# A minibinder against a Polynucleobacter DUF4156 protein

Target, a DUF4156 domain-containing protein from Polynucleobacter (possibly one domain of it): MKMVSHYLVVFLGLMLAACSTPVSQFGVYRQSDGTVGVHAPKDAKENEAQEVALEECKKEGKRTATILESRKTVNDRFPLTYIYLCR

Starting design, a 66-residue minibinder: GPEKIYYLFVFPKGSREIEKIRVSESQIDIMIRRLVRKEKIDEIMIEDEDGNSVKSLSKKLLKKYQ

A model of the two together, with the target as the first chain:
Amino acid sequence: MKMVSHYLVVFLGLMLAACSTPVSQFGVYRQSDGTVGVHAPKDAKENEAQEVALEECKKEGKRTATILESRKTVNDRFPLTYIYLCR
Amino acid sequence: GPEKIYYLFVFPKGSREIEKIRVSESQIDIMIRRLVRKEKIDEIMIEDEDGNSVKSLSKKLLKKYQ
Repeated sequence: MKMVSHYLVVFLGLMLAACSTPVSQFGVYRQSDGTVGVHAPKDAKENEAQEVALEECKKEGKRTATILESRKTVNDRFPLTYIYLCR
Repeated sequence: GPEKIYYLFVFPKGSREIEKIRVSESQIDIMIRRLVRKEKIDEIMIEDEDGNSVKSLSKKLLKKYQ
């Protein structure tokens, strides 16, 4: 029972936490008005989209991402788009 | 009157940074074909100028433009 690899335990934990959406599955774009749009995959939580937006805002030297709007889309894979203001 | 404007949201394979492209209605198909021939694309979402989602093209559908 020695070293079952911690990578196996971590990997299994990630599989069991499949309720969280990997940040790589989001789509993000910046706009010239200081906002960031996030196309969220199905079942993504808004706080996960906010984290994606915040990372993008930090590239512009801002500290926060405040939600302005959410919109439904016709795309079942990306059913919601969120718009954030970088401050 | 002036031609309607749309926005393409292009999801390149392997990146979450999508490209937003402003196109006139008559140039939509030409632009999509150019994009898919240039790089691997997982999705293109299309909005009208008011921000309404009007169409989406999955990878399977994008193959028809190559």

All structures and binding outcomes here were computed, and none came from an assay.

The site centred on the target's strand residues G27, V28, Y29, Q31 and H39, with F78 nearby. To one side lay a helix carrying V52, E55, E56 and K59, and to the other a loop carrying T73, V74, N75 and R77. The binder met this surface with its strands and loops. Each step made one substitution in the baseline, the best design up to that point.

## The binder's strands and the loop at 16–18

Step 1 was K20→R, in the binder's second strand, where the lysine lay against the target's Y29 and hydrogen-bonded to Q31. Following this substitution, the binder was predicted to bind much more weakly. Arginine kept the Y29 contact but not the bond to Q31, and binder E43 came off the target's F78. The charge was unchanged, so the broader guanidinium tip probably fitted less well than lysine's amine.

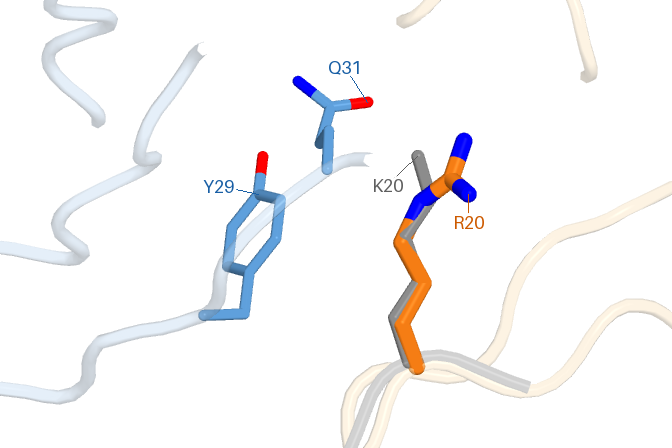
K20→R beside the target's Y29 and Q31, with the old side chain in gray, the new one in orange and target residues in blue. The close-ups each come from a single predicted structure, whose polar contacts are dashed; a bond that most other predictions lack is treated as absent in the text.

Step 2 was K55→H, in the binder's fourth strand, where the lysine only grazed the target's V74. Predicted affinity was similar to the baseline's, and the lysine stayed. Histidine grazed V74 too, while binder S56 lost its hydrogen bond to the target's N75. Position 55 seemed to contribute little directly.

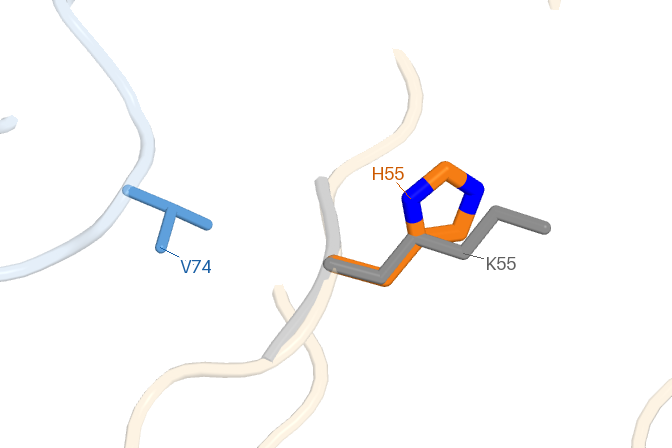
K55→H near the target's V74.

Step 3, K20→S, returned to the binder lysine that touched the target's Y29 and Q31. In the prediction, this mutant looked like a large setback. No reliable bound arrangement emerged, so there were no new contacts to read. Serine was presumably too short to cover the tyrosine ring or reach the glutamine.

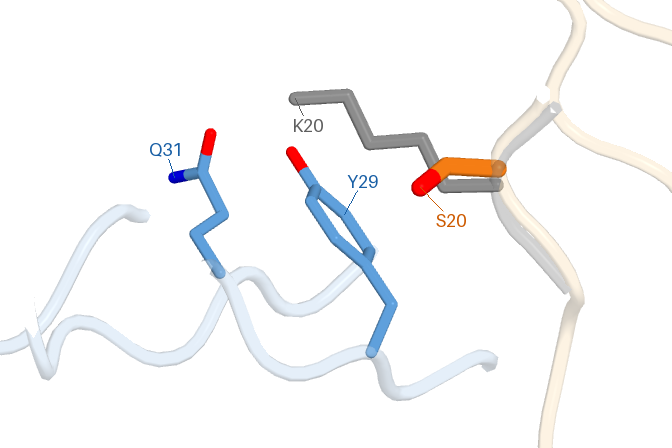
K20→S with the target's Y29 and Q31.

Step 4 was F9→Y, in the binder's first strand, where the phenylalanine rested on the target's Y29 and H39. With tyrosine there, the binder was expected to bind more weakly. The ring kept both partners, though binder E43 lost contact with the target's F78. The added hydroxyl may have been costly to bury without a hydrogen-bond partner.

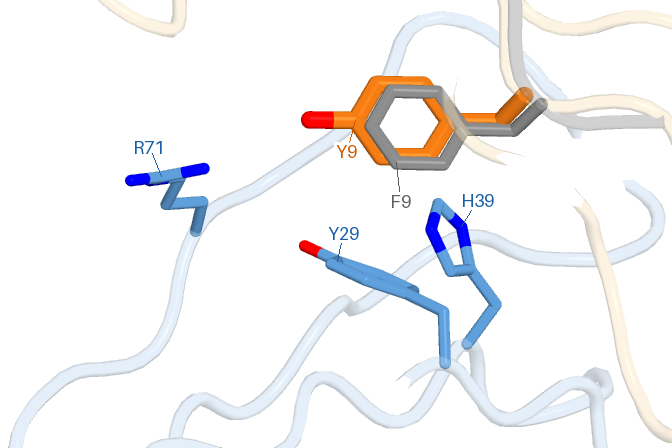
F9→Y among the target's Y29, H39 and R71.

Step 5 was E17→K. This binder loop glutamate formed a salt bridge with the target's K59, but also sat near the like-charged E56. The variant's computed affinity was lower than the baseline's. The bridge was gone, and the lysine lay near the target's R30. Reversing the charge apparently traded one repulsion for another while giving up an attraction.

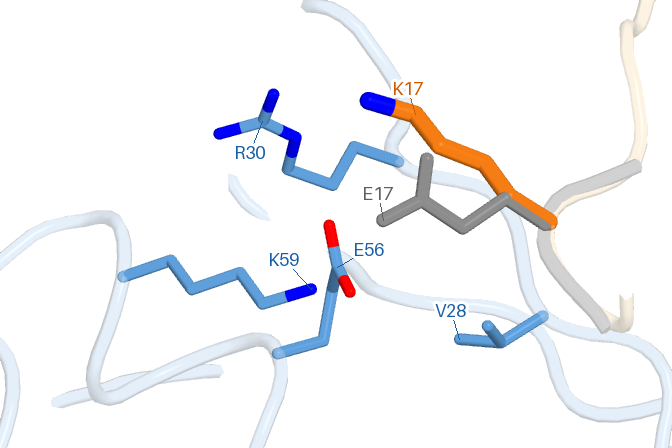
E17→K with the target's V28, R30, E56 and K59.

## The binder's second helix, and positions 53, 20 and 18

Step 6 was L61→E, in the binder's second helix, where the leucine made no lasting contact with the target. The mutant looked like an improvement in predicted binding, and it became the baseline. The glutamate had no lasting target contact either, so the contacts did not explain the gain. A charged residue may have suited this lysine-rich part of the binder.

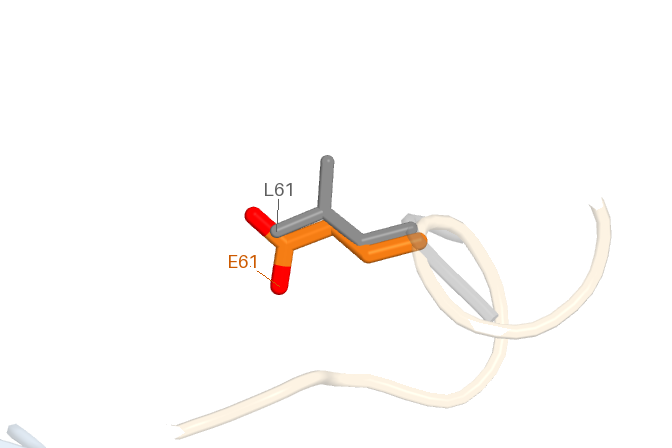
L61→E, with no target residue close enough to be drawn.

Step 7 was S53→F. This binder loop serine nestled against the target's T73 and V74 and hydrogen-bonded to the V74 backbone. After the substitution, modelled binding was much weaker. The ring touched V74 and N75, but the hydrogen bond disappeared. Binder M45 lost the target's T73 and binder S56 stopped packing against N75, although binder R16 picked up the target's V23. The bulky ring probably disturbed a close fit along the target's loop.

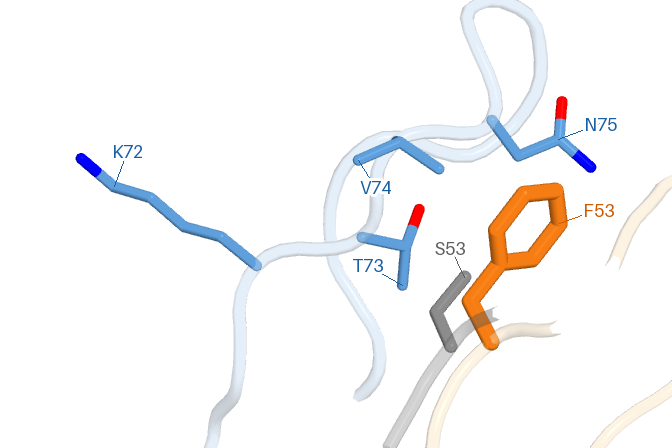
S53→F beside the target's K72, T73, V74 and N75.

Step 8 was K20→V, again replacing the binder lysine that spanned the target's Y29 and Q31. Predicted affinity fell below the baseline's. Valine retained Y29 but could not hydrogen-bond to Q31. Together with arginine and serine, this suggested that the position needed both a nonpolar stem and a well-placed polar tip. The contacts did not show why valine cost less than arginine.

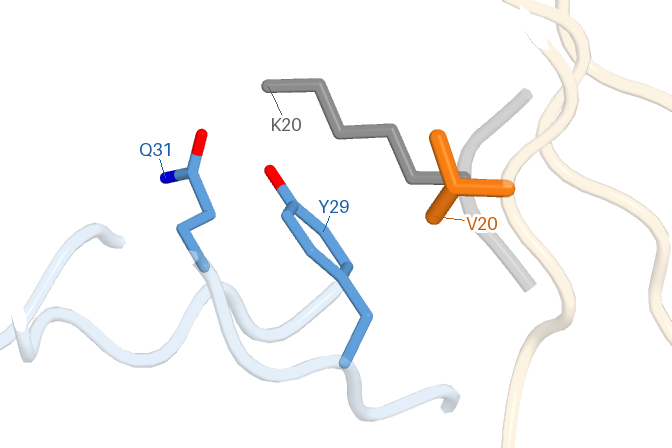
K20→V next to the target's Y29 and Q31.

Step 9 was I18→F. This binder loop isoleucine sat against the target's G27, V28, Y29 and H39, with its backbone hydrogen-bonded to that of V28. On the computed evidence, the mutant looked far worse, and the complex could not be placed with confidence. A rigid ring was probably too large for a spot where the two backbones came so close.

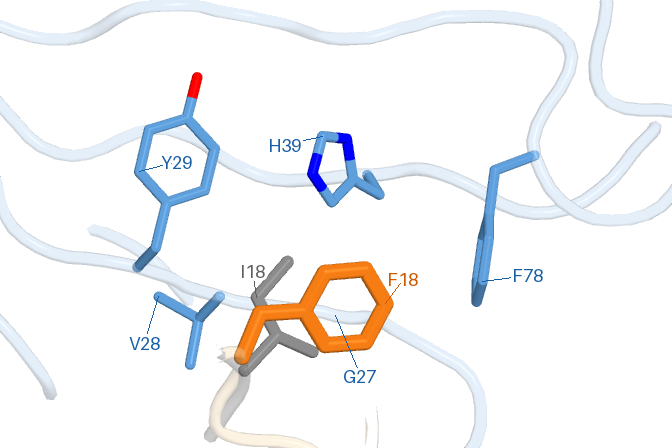
I18→F among the target's G27, V28, Y29, H39 and F78.

Step 10 was S53→Y, at the binder serine that touched the target's T73 and bonded to the V74 backbone. Following this change, the binder was predicted to bind far more weakly. Tyrosine touched T73 and V74, but its distant hydroxyl did not restore the bond. Binder M45 shifted from the target's T73 to N75, while binder F11 and S56 lost their packing against G27 and N75, respectively. Both aromatic variants pointed to a need for a small polar residue here.

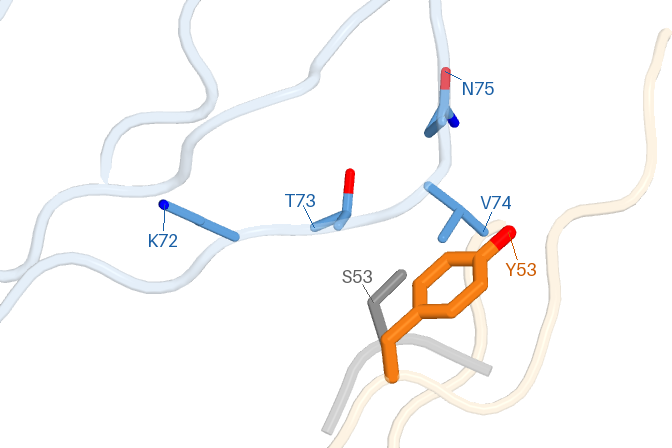
S53→Y beside the target's K72, T73, V74 and N75.

## The loop at 16–18 and the binder's fourth strand

Step 11 was R16→Q. In the baseline, this binder loop arginine formed a salt bridge with the target's E55, lay against V28 and V52, and hydrogen-bonded to the backbones of V23 and V28. The variant's expected affinity was much lower. Glutamine kept those hydrogen bonds and leaned on V23, but lost the salt bridge and the V28 and V52 packing. A bridge between binder E47 and the target's R71 also vanished. Arginine's charge and length both likely mattered, though this substitution could not separate them.

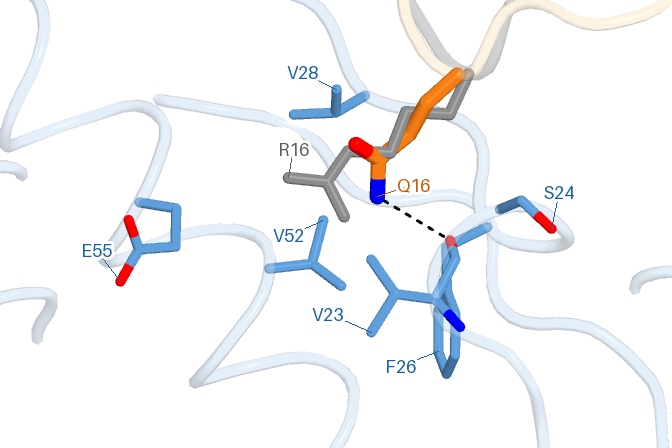
R16→Q with the target's V23, S24, F26, V28, V52 and E55.

Step 12 was V54→F, in the binder's fourth strand, where the valine just brushed the target's V74. The mutant looked like a setback for predicted binding. Phenylalanine also only brushed V74, but binder F11, E43 and M45 lost contact with the target's G27, F78 and H39, respectively. The larger side chain may have shifted the binder's sheet.

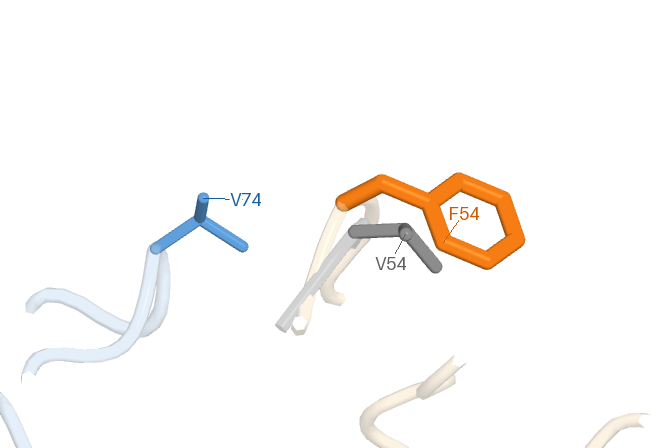
V54→F near the target's V74.

Step 13, V54→A, replaced the same binder valine at the edge of the target's V74. With alanine, the binder was computed to bind much more weakly. The faint V74 contact persisted and nothing else changed, so the contacts offered no explanation. Since both a larger and a smaller residue fared worse, valine, which favors strands, may have been supporting the binder's own fold.

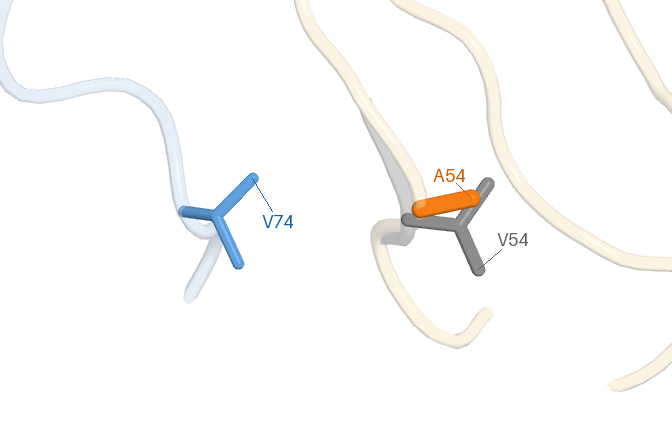
V54→A near the target's V74.

Step 14 was I18→M, at the binder isoleucine seated on the target's G27, V28, Y29 and H39. Modelled affinity was far below the baseline's. Methionine kept G27, H39 and the backbone bond to V28, but no longer packed against V28 or Y29. Binder F11 lost the target's G27, and binder M45 gained N75. A long, flexible chain seemed to fill this space poorly.

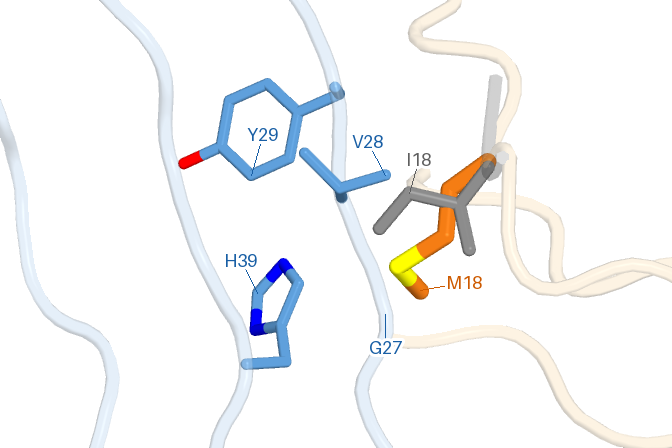
I18→M among the target's G27, V28, Y29 and H39.

Step 15 was I18→V, at that same binder position against the target's G27, V28, Y29 and H39. This mutant looked like a gain in predicted binding and became the baseline, carrying L61→E with it. Valine held G27, Y29, H39 and the backbone bond, giving up only the packing against V28. Set beside phenylalanine and methionine, it suggested a preference for a compact, β-branched side chain, with valine perhaps fitting more easily than isoleucine.

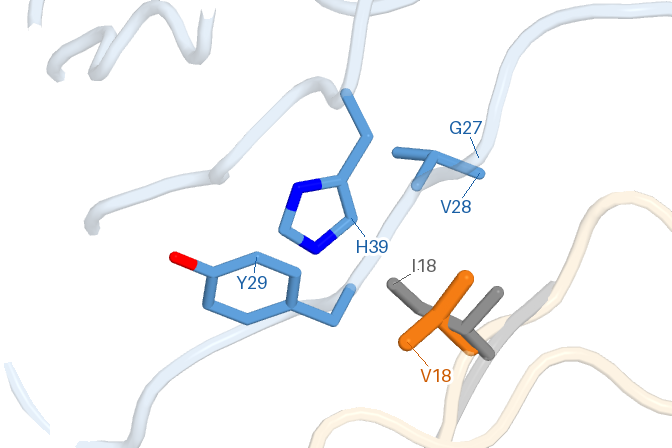
I18→V among the target's G27, V28, Y29 and H39.

## Around the target's N75 and R77

Step 16 was S56→F, in the binder's fourth strand, where the serine touched and hydrogen-bonded to the target's N75. After this substitution, predicted binding was much weaker. The ring lay on V74 and N75 without the hydrogen bond, and binder M45 lost the target's H39 and F78. New salt bridges from binder R16 and D42 to the target's E56 and R77 did not compensate, nor did binder V18 reaching V28. Because step 2 had lost the N75 bond with little effect, bulk and the disturbed M45 packing were the likelier causes.

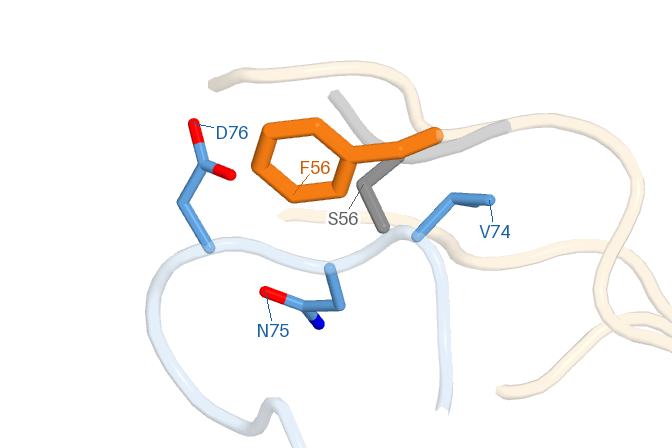
S56→F beside the target's V74, N75 and D76.

Step 17 was E43→A, in the binder's third strand. The glutamate hydrogen-bonded to the target's N75, formed a salt bridge with R77 and rested on F78. The variant's computed affinity was much lower than the baseline's. Alanine only skimmed N75, and binder M45 lost the target's F78. Binder D42 took up a bridge to R77 and binder S56 touched the target's V74, but these apparently could not replace a side chain that supplied charge, hydrogen bonding and packing together.

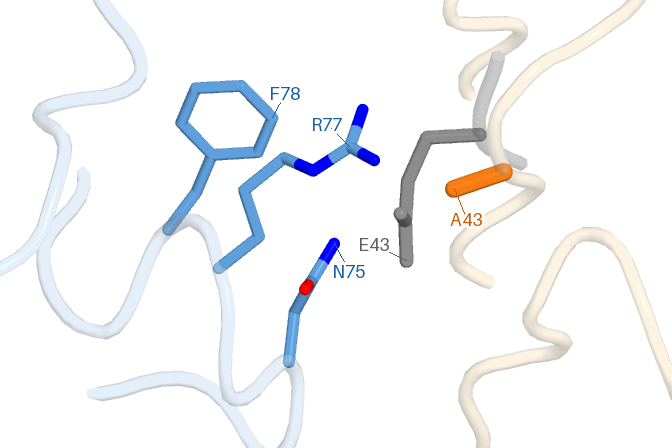
E43→A with the target's N75, R77 and F78.

## The resulting design

The best design overall carried L61→E/I18→V. It was predicted to bind far better than the starting design, with a confidently modelled interface.

Final sequence: GPEKIYYLFVFPKGSREVEKIRVSESQIDIMIRRLVRKEKIDEIMIEDEDGNSVKSLSKKELKKYQ

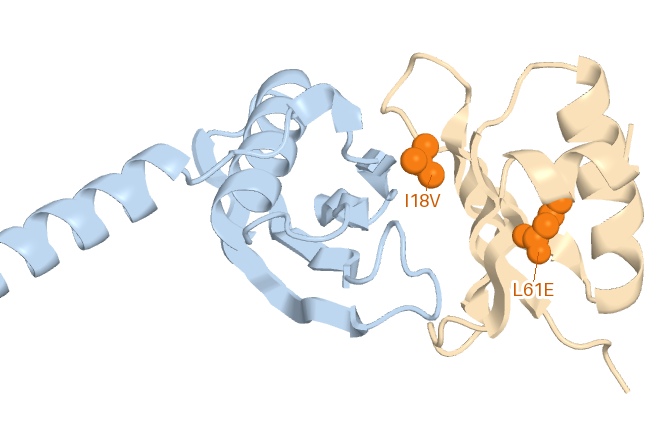
The whole final complex, with the target in pale blue, the binder in pale orange and the side chains that differ from the start as orange spheres.

## What this target wants from a binder

The predictions favored a close-fitting nonpolar centre. A compact, branched residue at binder position 18, best valine, covered the target's G27, Y29 and H39 while its backbone paired with V28. Phenylalanine was preferred to tyrosine at binder position 9, against Y29 and H39. Binder F11 and M45 covered the target's H39 and F78, though neither was varied.

Around that centre, the predictions favored specific polar partners: binder R16 for the target's E55, binder E17 for K59, binder K20 for Y29 and Q31, and binder E43 for N75 and R77. Binder E47, also never varied, bridged to the target's R71. Along the target's T73–N75 loop, small serines at binder positions 53 and 56 were preferred. Outside the main contacts, valine at binder position 54 and glutamate at 61 fared best, while position 55 tolerated histidine.

The predictions argued against aromatic bulk at binder positions 18, 53, 54 and 56, methionine at 18, alanine at 54, and removing or reversing the paired charges. Even a swap that preserved charge, such as K20→R, could be costly.